Target, a C-type lectin domain-containing protein from Neobatrachia: MKQIERDVKKSTTCETGWYLFQGSCYLFSSLRSNWMKARTTCILKYADLAVITSEEEQRFISDKIGSALYWIGLTDIEEEGKWTWVDRTDYASSYKNWMPNEPSNTENNEDCAHLSKAGKWNDKKCSHTEFFAVCEKKLGG

Starting design, a minibinder of 85 residues: QEEELTEEQKEKIESLKRQLKKYKIKLKRGFQRDSPLKEYYEELRGEGSEDADEKIRAIDAKLEEISLAWEEVNEVEELLDEAEQ

Modelled complex:
């Protein structure tokens, strides 16, 4: 394969196991873990936990996850009640898809977001270990 | 192993380390709140309160969650340190 073909393929396709959508590559992890370990896994694969900024992106992800539960890159770990995306996309002005009455940051300290039924977002203790991860990285790096 | 992290990965690792530090502070505060509360209800149980048993079990569950989360954060910190070597 000539160098130009390799370079073009790298910039136009995701690596094996990742799914292409709107200029990003997505990995749906097969291992359950807590949020911090899930984020570590994504970072070590040159990605981060998914940042969902549109209804179209949400629908794509929802279609891939089915009924399984996945961490995403949204948390209020650094300041309780103040949710931030891991890439610092502005939360206040961004797309939101919380379950009704979520997030509920009352006395239970649920600090990380995950995809739940039908892809709606729910908050859970970051130490919860039962969820997979959605990793996202830009196509072509 | 001689794995070289990209600058982007290093920035994300620093972001995650800041999150881990904040999370540990929250866990410590939870322990400092709940441990004395358990002692209070243990004294009430010694005085015959049946409601104290239910409270103690709930607090024990919270303390166990804090302990497990603390250990998991330590494990992540070790993974990050190994990746940086």

The site centres on a target helix that presents Trp35, Met36, Lys37, Arg39, Thr40, Ile43 and Leu44. Around it, loops contribute Tyr46 and Asp48, then Ile77, Glu78 and Arg88, and further along Lys125 and Ser127. The binder meets this mix of hydrophobic and charged surface with two helices. All structures here are computed, and each change in binding is a prediction that has not been measured.

## Mutant 1: L16Q

Q: What happens when L16Q puts a polar side chain in the binder's first helix?

A: The modelled interaction gets weaker, and the starting sequence remains the working design. Leu16 lies against the target's Met36, Arg39, Thr40 and Ile43. Glutamine forms hydrogen bonds to Arg39, Thr40 and the Met36 backbone, but these may not repay the cost of removing an amide from water and giving up leucine's hydrophobic surface.

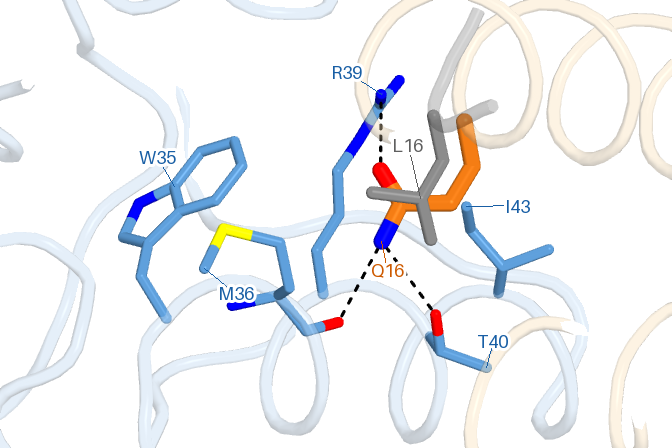
L16Q, with the old side chain in gray, the new one in orange, and target residues Trp35, Met36, Arg39, Thr40 and Ile43 in blue. Only one of the repeated predictions is pictured each time, with dashes for its possible hydrogen bonds; only those that persist from model to model count as bonds in the text.

## Mutant 2: K12L/Q19L

Q: How does the first helix fare with two more leucines, K12L/Q19L?

A: The prediction is about the same, so the pair is set aside. Leu12 keeps lysine's contact with the target's Ile43 but loses Asp48. Leu19 sits against the target's Trp35, Ile77 and Glu78 as glutamine does, without the hydrogen bond to Arg39. The binder's Ser15 also loses its bond to that arginine.

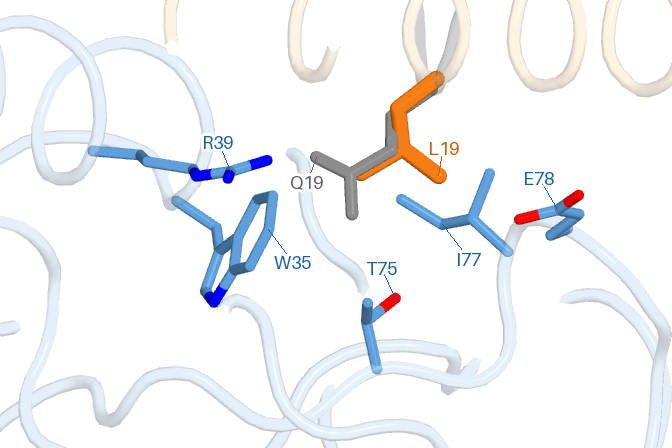
Q19L beside target residues Trp35, Arg39, Ile77 and Glu78.

## Mutant 3: S15D/Q19L

Q: What if Leu19 is paired with an acid one turn away, as S15D/Q19L?

A: This mutant comes out ahead in the prediction and becomes the working design. Where Ser15 offers a hydrogen bond to the target's Arg39, Asp15 forms salt bridges with Arg39 and Arg88. Leu19 again rests on Trp35, Ile77 and Glu78. Since Q19L brings no gain alongside K12L, the charge pairing is the likelier cause, although neither substitution is tested alone.

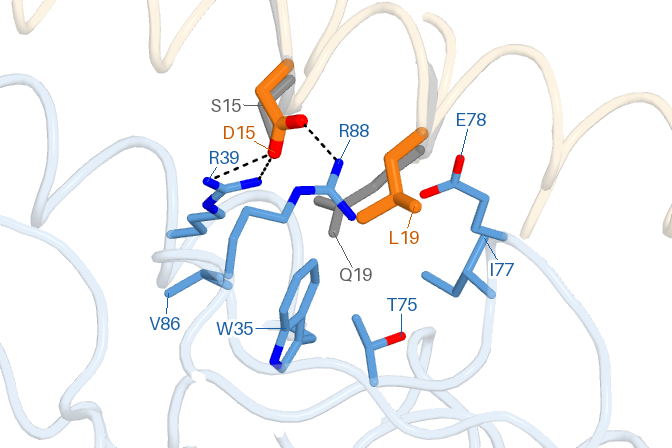
S15D/Q19L with target residues Trp35, Arg39, Ile77, Glu78 and Arg88.

## Mutant 4: Q9K

Q: What does Q9K do by adding a positive charge early in the first helix?

A: It gives a predicted loss, so Gln9 stays. Glutamine touches the target's Ile43 and Tyr46 and hydrogen-bonds to the Ile43 backbone. Lysine lacks that bond and shifts to Leu44 and Tyr46, while the binder's Ile13 also leaves Ile43. In this setting, the drift of residue 9 away from Ile43 may loosen the end of the helix.

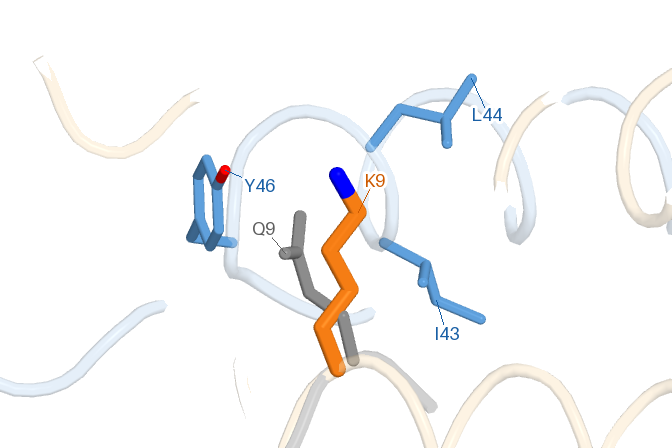
Q9K near target residues Ile43, Leu44 and Tyr46.

## Mutant 5: E72Q

Q: And if E72Q removes a negative charge from the second helix?

A: The modelled interaction gets stronger, and E72Q joins the working design. Before the substitution, Glu72 only grazes the target's Asn34, Ser127 and Thr129. Gln72 settles against Asn34 and Ser127 and hydrogen-bonds to the Ser127 backbone. An amide can donate a hydrogen bond and sheds water more easily than a carboxylate, which probably suits this uncharged polar patch.

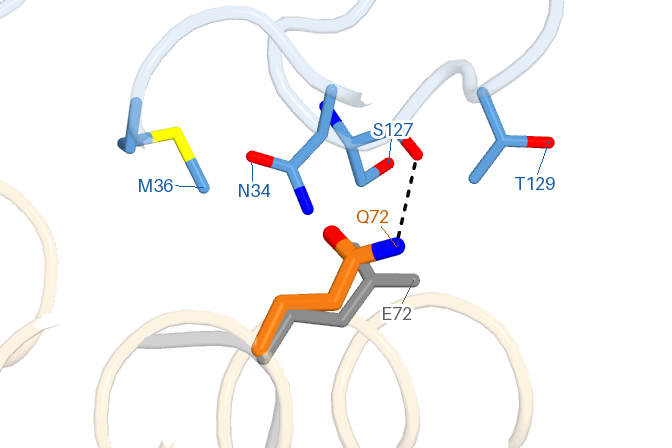
E72Q among target residues Asn34, Met36, Ser127 and Thr129.

## Mutant 6: V76T/E82A

Q: What follows from V76T/E82A, further along the second helix?

A: Predicted binding holds level, and neither substitution is kept. Val76 contacts the target's Met36 and Lys37, whereas threonine, similar in shape but more polar, retains only Met36. Binder position 82 has no lasting contact with the target as either glutamate or alanine.

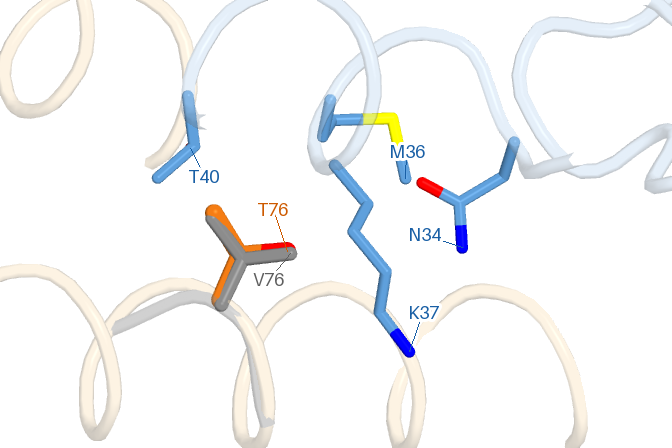
V76T beside target residues Asn34, Met36, Lys37 and Thr40.

## Mutant 7: G30R/K62L

Q: How does G30R/K62L, a change in each helix, compare?

A: It roughly ties with the working design in the prediction and is not adopted. Gly30 makes no stable contact, but arginine reaches the target's Asn109, bonds to the Asn108 backbone and forms a salt bridge with Asp111. Binder residue 62 stays off the target. Pinning down a long, flexible side chain may cost about as much as the new contacts return.

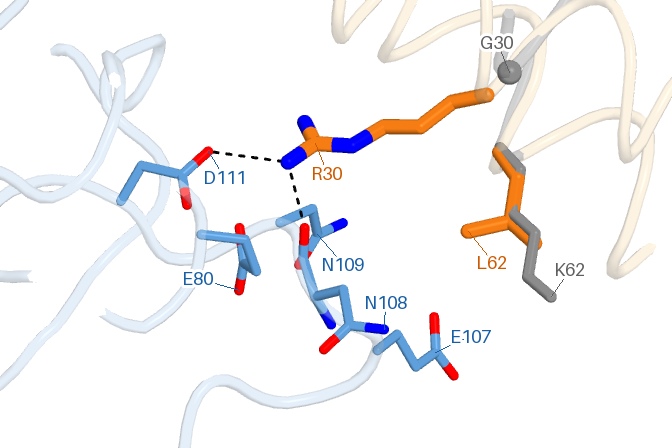
G30R/K62L, with target residues Glu80, Asn108, Asn109 and Asp111.

## Mutant 8: G30R

Q: What does G30R do alone?

A: The model shows no clear change, and glycine stays. Arg30 again extends to the target's Asn109, this time without the bonds to Asn108 and Asp111. Contacts that come and go between such similar mutants are probably loosely held.

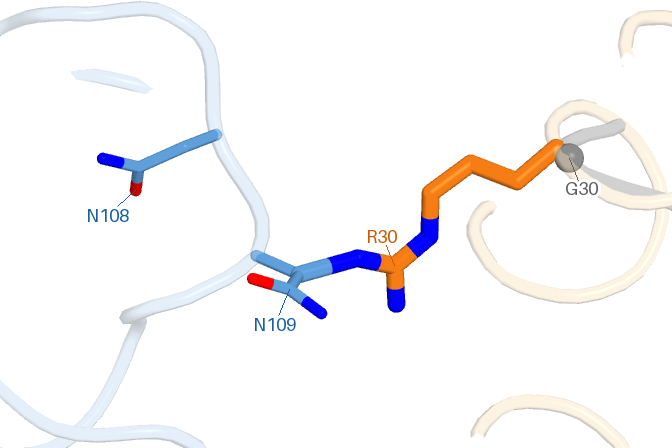
G30R next to target residues Asn108 and Asn109.

## Mutant 9: V76T

Q: How does V76T fare without a partner?

A: The mutant is about as likely to bind, by the model, and Val76 is retained. Threonine once more keeps the target's Met36 and loses Lys37. Its branched shape seems to be an adequate substitute for valine's, with no evident benefit from the hydroxyl.

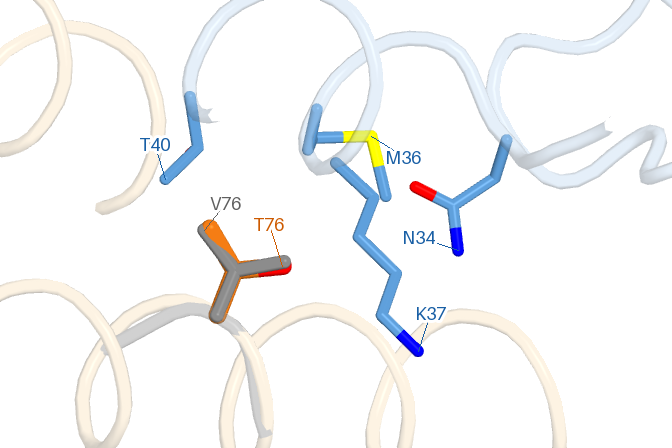
V76T alone, with target residues Asn34, Met36, Lys37 and Thr40.

## Mutant 10: K62L

Q: And K62L by itself?

A: The prediction hardly moves, so Lys62 stays. Neither side chain engages the target in a sustained way. Together with the G30R result, this suggests that the earlier pair is not hiding a gain cancelled by a loss.

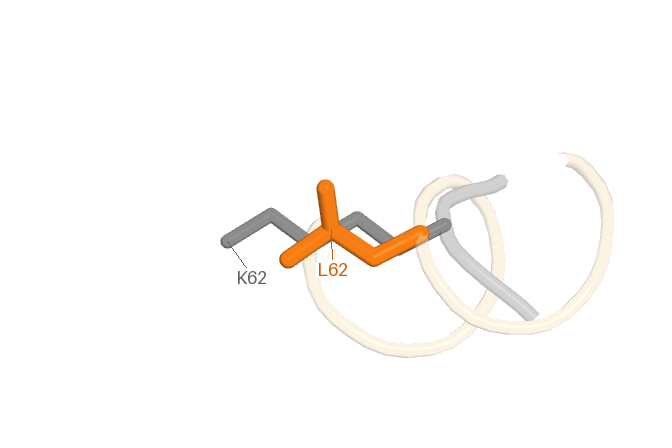
K62L, with no target residue close enough to be drawn.

## Mutant 11: I13K/L16F

Q: What happens when I13K/L16F brings a charge and an aromatic ring to the first helix?

A: The mutant comes out behind in the prediction and is dropped. Lys13 touches the target's Ile43, as isoleucine does. Phe16 spreads beyond leucine's current partners, Arg39 and Thr40, to Trp35, Met36 and Ile43. Meanwhile the binder's Asp15 loses its salt bridge to Arg39, and its Thr6 and Gln9 lose packing against Tyr46 and Ile43, respectively. The ring may crowd its neighbours, or lysine may suit a hydrophobic spot poorly, and this pair cannot separate the two.

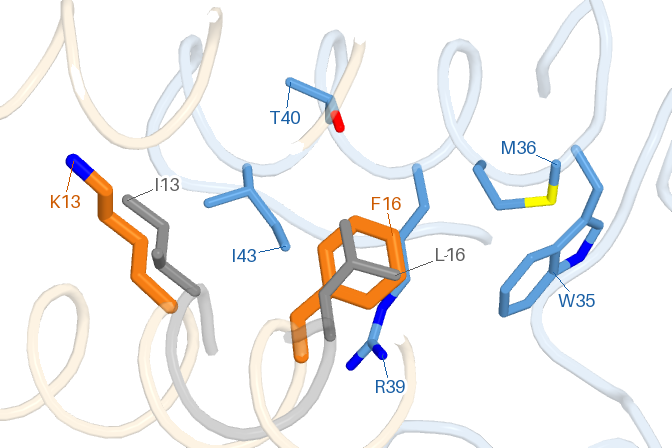
I13K/L16F against target residues Trp35, Met36, Arg39, Thr40 and Ile43.

## Mutant 12: T6E

Q: What is the effect of T6E, in the loop before the first helix?

A: There is neither a predicted gain nor a loss, and Thr6 remains. Threonine rests on the target's Tyr46, which glutamate only brushes. Elsewhere, the binder's Gln9 gains a hydrogen bond to the target's Leu44 backbone, its Ile13 leaves Ile43, and its Lys26 loses salt bridges to Glu80 and Asp111. These shifts appear to be minor or to balance out.

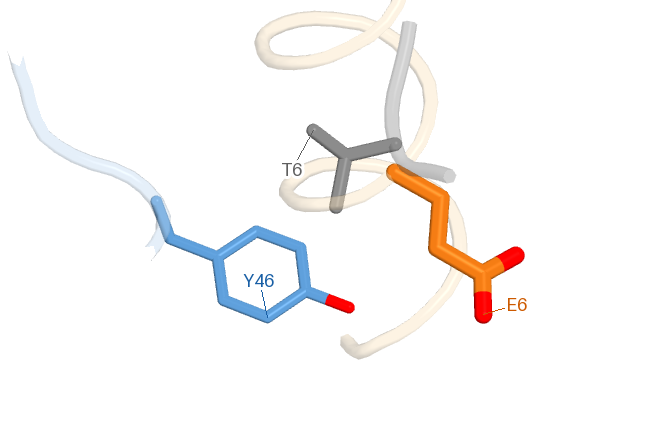
T6E beside target residue Tyr46.

## Mutant 13: T6E/Q9K

Q: What do T6E/Q9K do together?

A: The modelled interaction is about unchanged, and the pair is not carried forward. Glu6 keeps threonine's contact with the target's Tyr46 and adds a hydrogen bond to it. Lys9 again lacks glutamine's backbone bond, but now stays on Ile43 and Tyr46. That may be why the loss seen with Q9K alone does not recur, though the working design has also acquired E72Q since then.

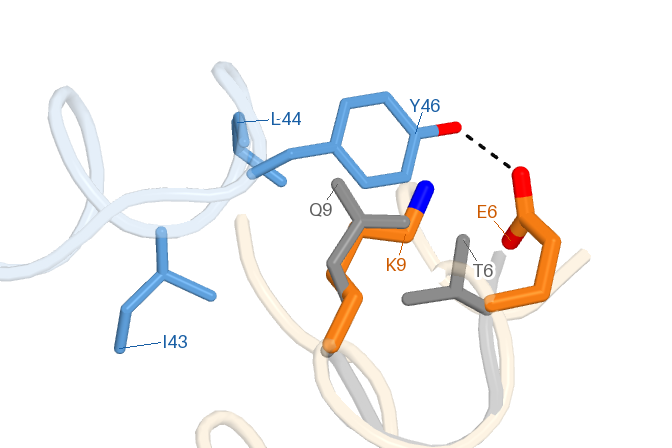
T6E/Q9K with target residues Ile43, Leu44 and Tyr46.

## Mutant 14: E65D/V76T

Q: How does the second helix respond to E65D/V76T, a shorter acid plus threonine?

A: It finishes level in the prediction, leaving the working design as it is. Asp65 preserves glutamate's salt bridge with the target's Lys125, so either length seems to serve. Thr76, as before, holds Met36 and gives up Lys37.

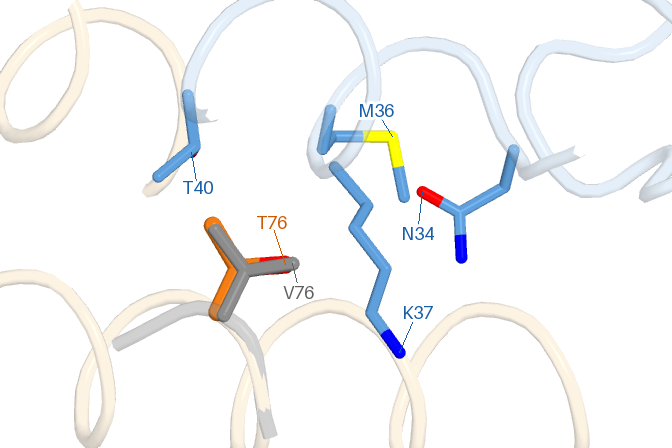
The V76T substitution of this pair, near target residues Asn34, Met36, Lys37 and Thr40.

## Mutant 15: K12M/E75D

Q: What comes of K12M/E75D, which removes one charge and shortens another charged side chain?

A: Predicted binding stays much the same, and neither is kept. Met12 loses lysine's salt bridge to the target's Asp48 but lies along Ile43, Ala47 and Asp48. Asp75 loses the bridge that glutamate makes to the target's Lys37. Salt bridges open to water often contribute little, which may be the case here.

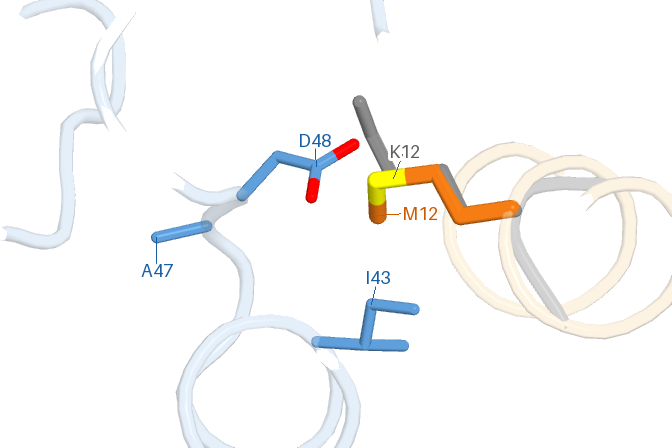
K12M beside target residues Ile43, Ala47 and Asp48.

## Mutant 16: K12L

Q: What about K12L as a single substitution?

A: The model finds little difference, so Lys12 stays. Leucine keeps the contact with the target's Ile43 and gives up Asp48 altogether. This is more direct evidence that the salt bridge to Asp48 is dispensable.

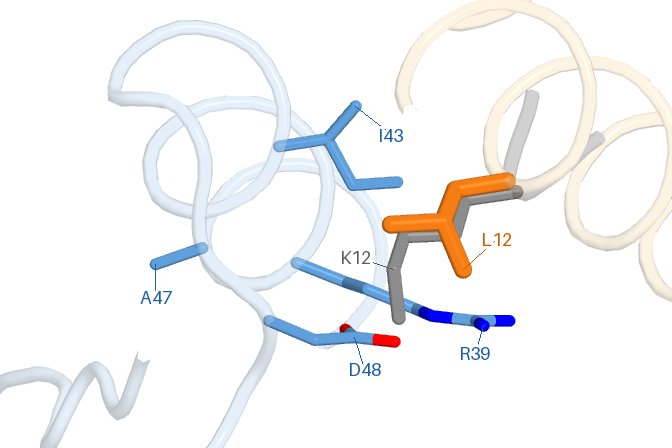
K12L with target residues Arg39, Ile43, Ala47 and Asp48.

## Mutant 17: K12L/L20I

Q: Where does K12L/L20I land, with a differently branched side chain two turns along?

A: It is no more or less likely to bind, by the model, and is set aside. Leu12 touches the target's Ile43 and Asp48 without the salt bridge. Ile20 meets the target's Met36 just as leucine does, so the two isomers appear to do the same job.

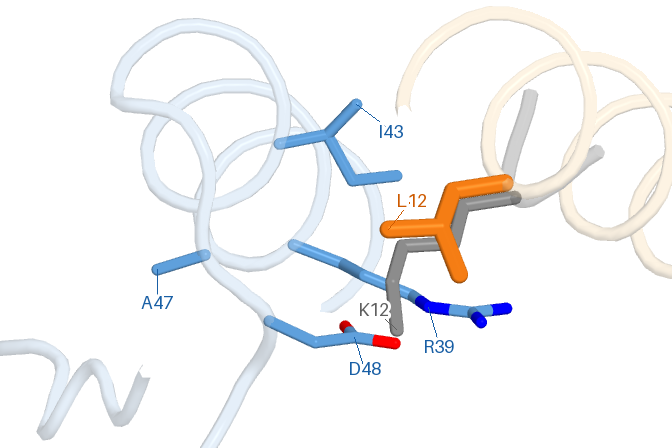
The K12L substitution of this pair, near target residues Arg39, Ile43, Ala47 and Asp48.

## Mutant 18: I13Y

Q: What does I13Y do by placing an aromatic ring in the first helix?

A: The result is a predicted loss, and Ile13 is retained. Both side chains contact the target's Ile43. With tyrosine, the binder's Leu80 leaves the target's Thr40, and its Lys26 trades salbridges with Glu80 and Asp111 for other contacts. Such losses also occur in mutants that hold level, so the contacts do not settle the cause. The ring may simply be too bulky here.

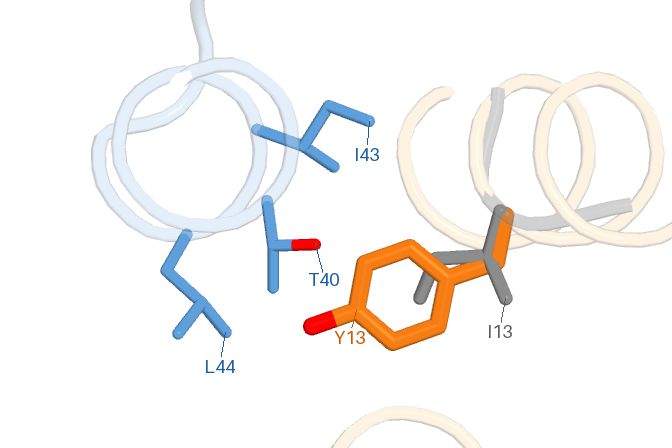
I13Y next to target residues Thr40, Ile43 and Leu44.

## Mutant 19: A69L/A83R

Q: What happens when A69L/A83R enlarges two alanines in the second helix?

A: The modelled interaction is essentially unaltered, and both alanines stay. Leu69 makes fuller contact with the target's Ser127 and reaches Cys126, while Arg83 leans on Leu44, which alanine only skims. The binder's Tyr23 and Leu80, however, lose their hold on the target's Met36 and Thr40. Gains at the rim may be offset by losses nearer the centre.

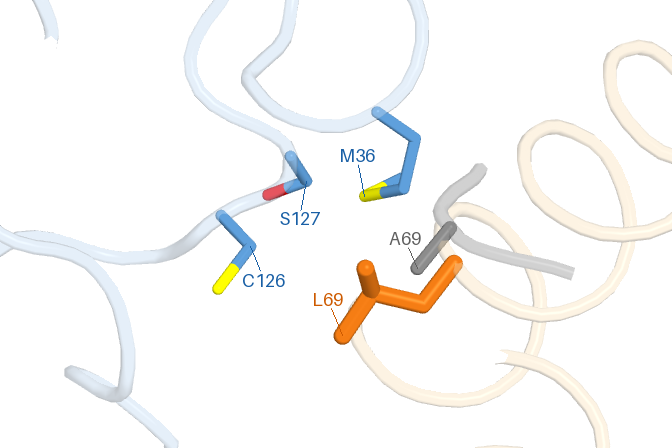
A69L with target residues Met36, Cys126 and Ser127.

## The final design

The best design overall carries S15D/Q19L/E72Q and comes out ahead of the start in the prediction, with a confidently modelled interface: QEEELTEEQKEKIEDLKRLLKKYKIKLKRGFQRDSPLKEYYEELRGEGSEDADEKIRAIDAKLEEISLAWEQVNEVEELLDEAEQ

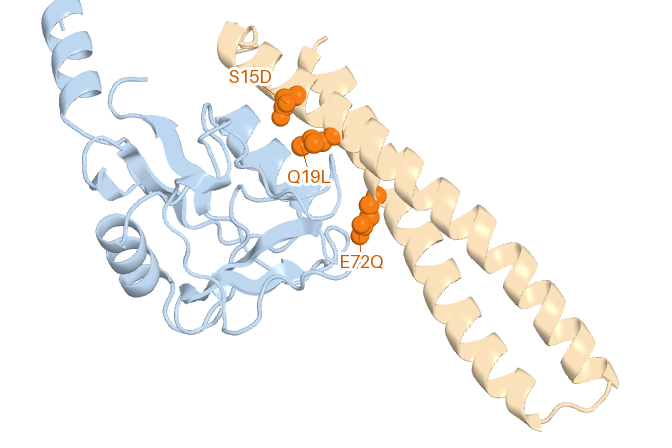
The whole final complex, with the target in pale blue, the binder in pale orange and the side chains that differ from the start as orange spheres.

## What this target wants from a binder

On the binder's first helix, the predictions favor an acid at position 15, facing the target's Arg39 and Arg88, together with leucine at 19 against Trp35 and Ile77. They also favor medium-sized aliphatic side chains along the target helix: Ile13 on Ile43, Leu16 on Arg39 and Thr40, and leucine or isoleucine at 20 on Met36. Glutamine suits positions 9 and 72, where it bonds to the target backbone at Ile43 and Ser127, respectively.

Other binder positions are more forgiving in the model. Position 12 accepts lysine, leucine or methionine, 65 takes either acid, and 76 takes valine or threonine. The substitutions tried at 6, 30, 62, 69, 75, 82 and 83 offer no predicted advantage, even where they add contacts.

The predictions argue against glutamine at 16, tyrosine at 13, the I13K/L16F pair, Q9K on its own and a return to glutamate at 72. They favor a binder that covers the target helix with modest hydrophobic side chains, meets its arginines with a negative charge, and offers a neutral amide to the patch around Asn34 and Ser127.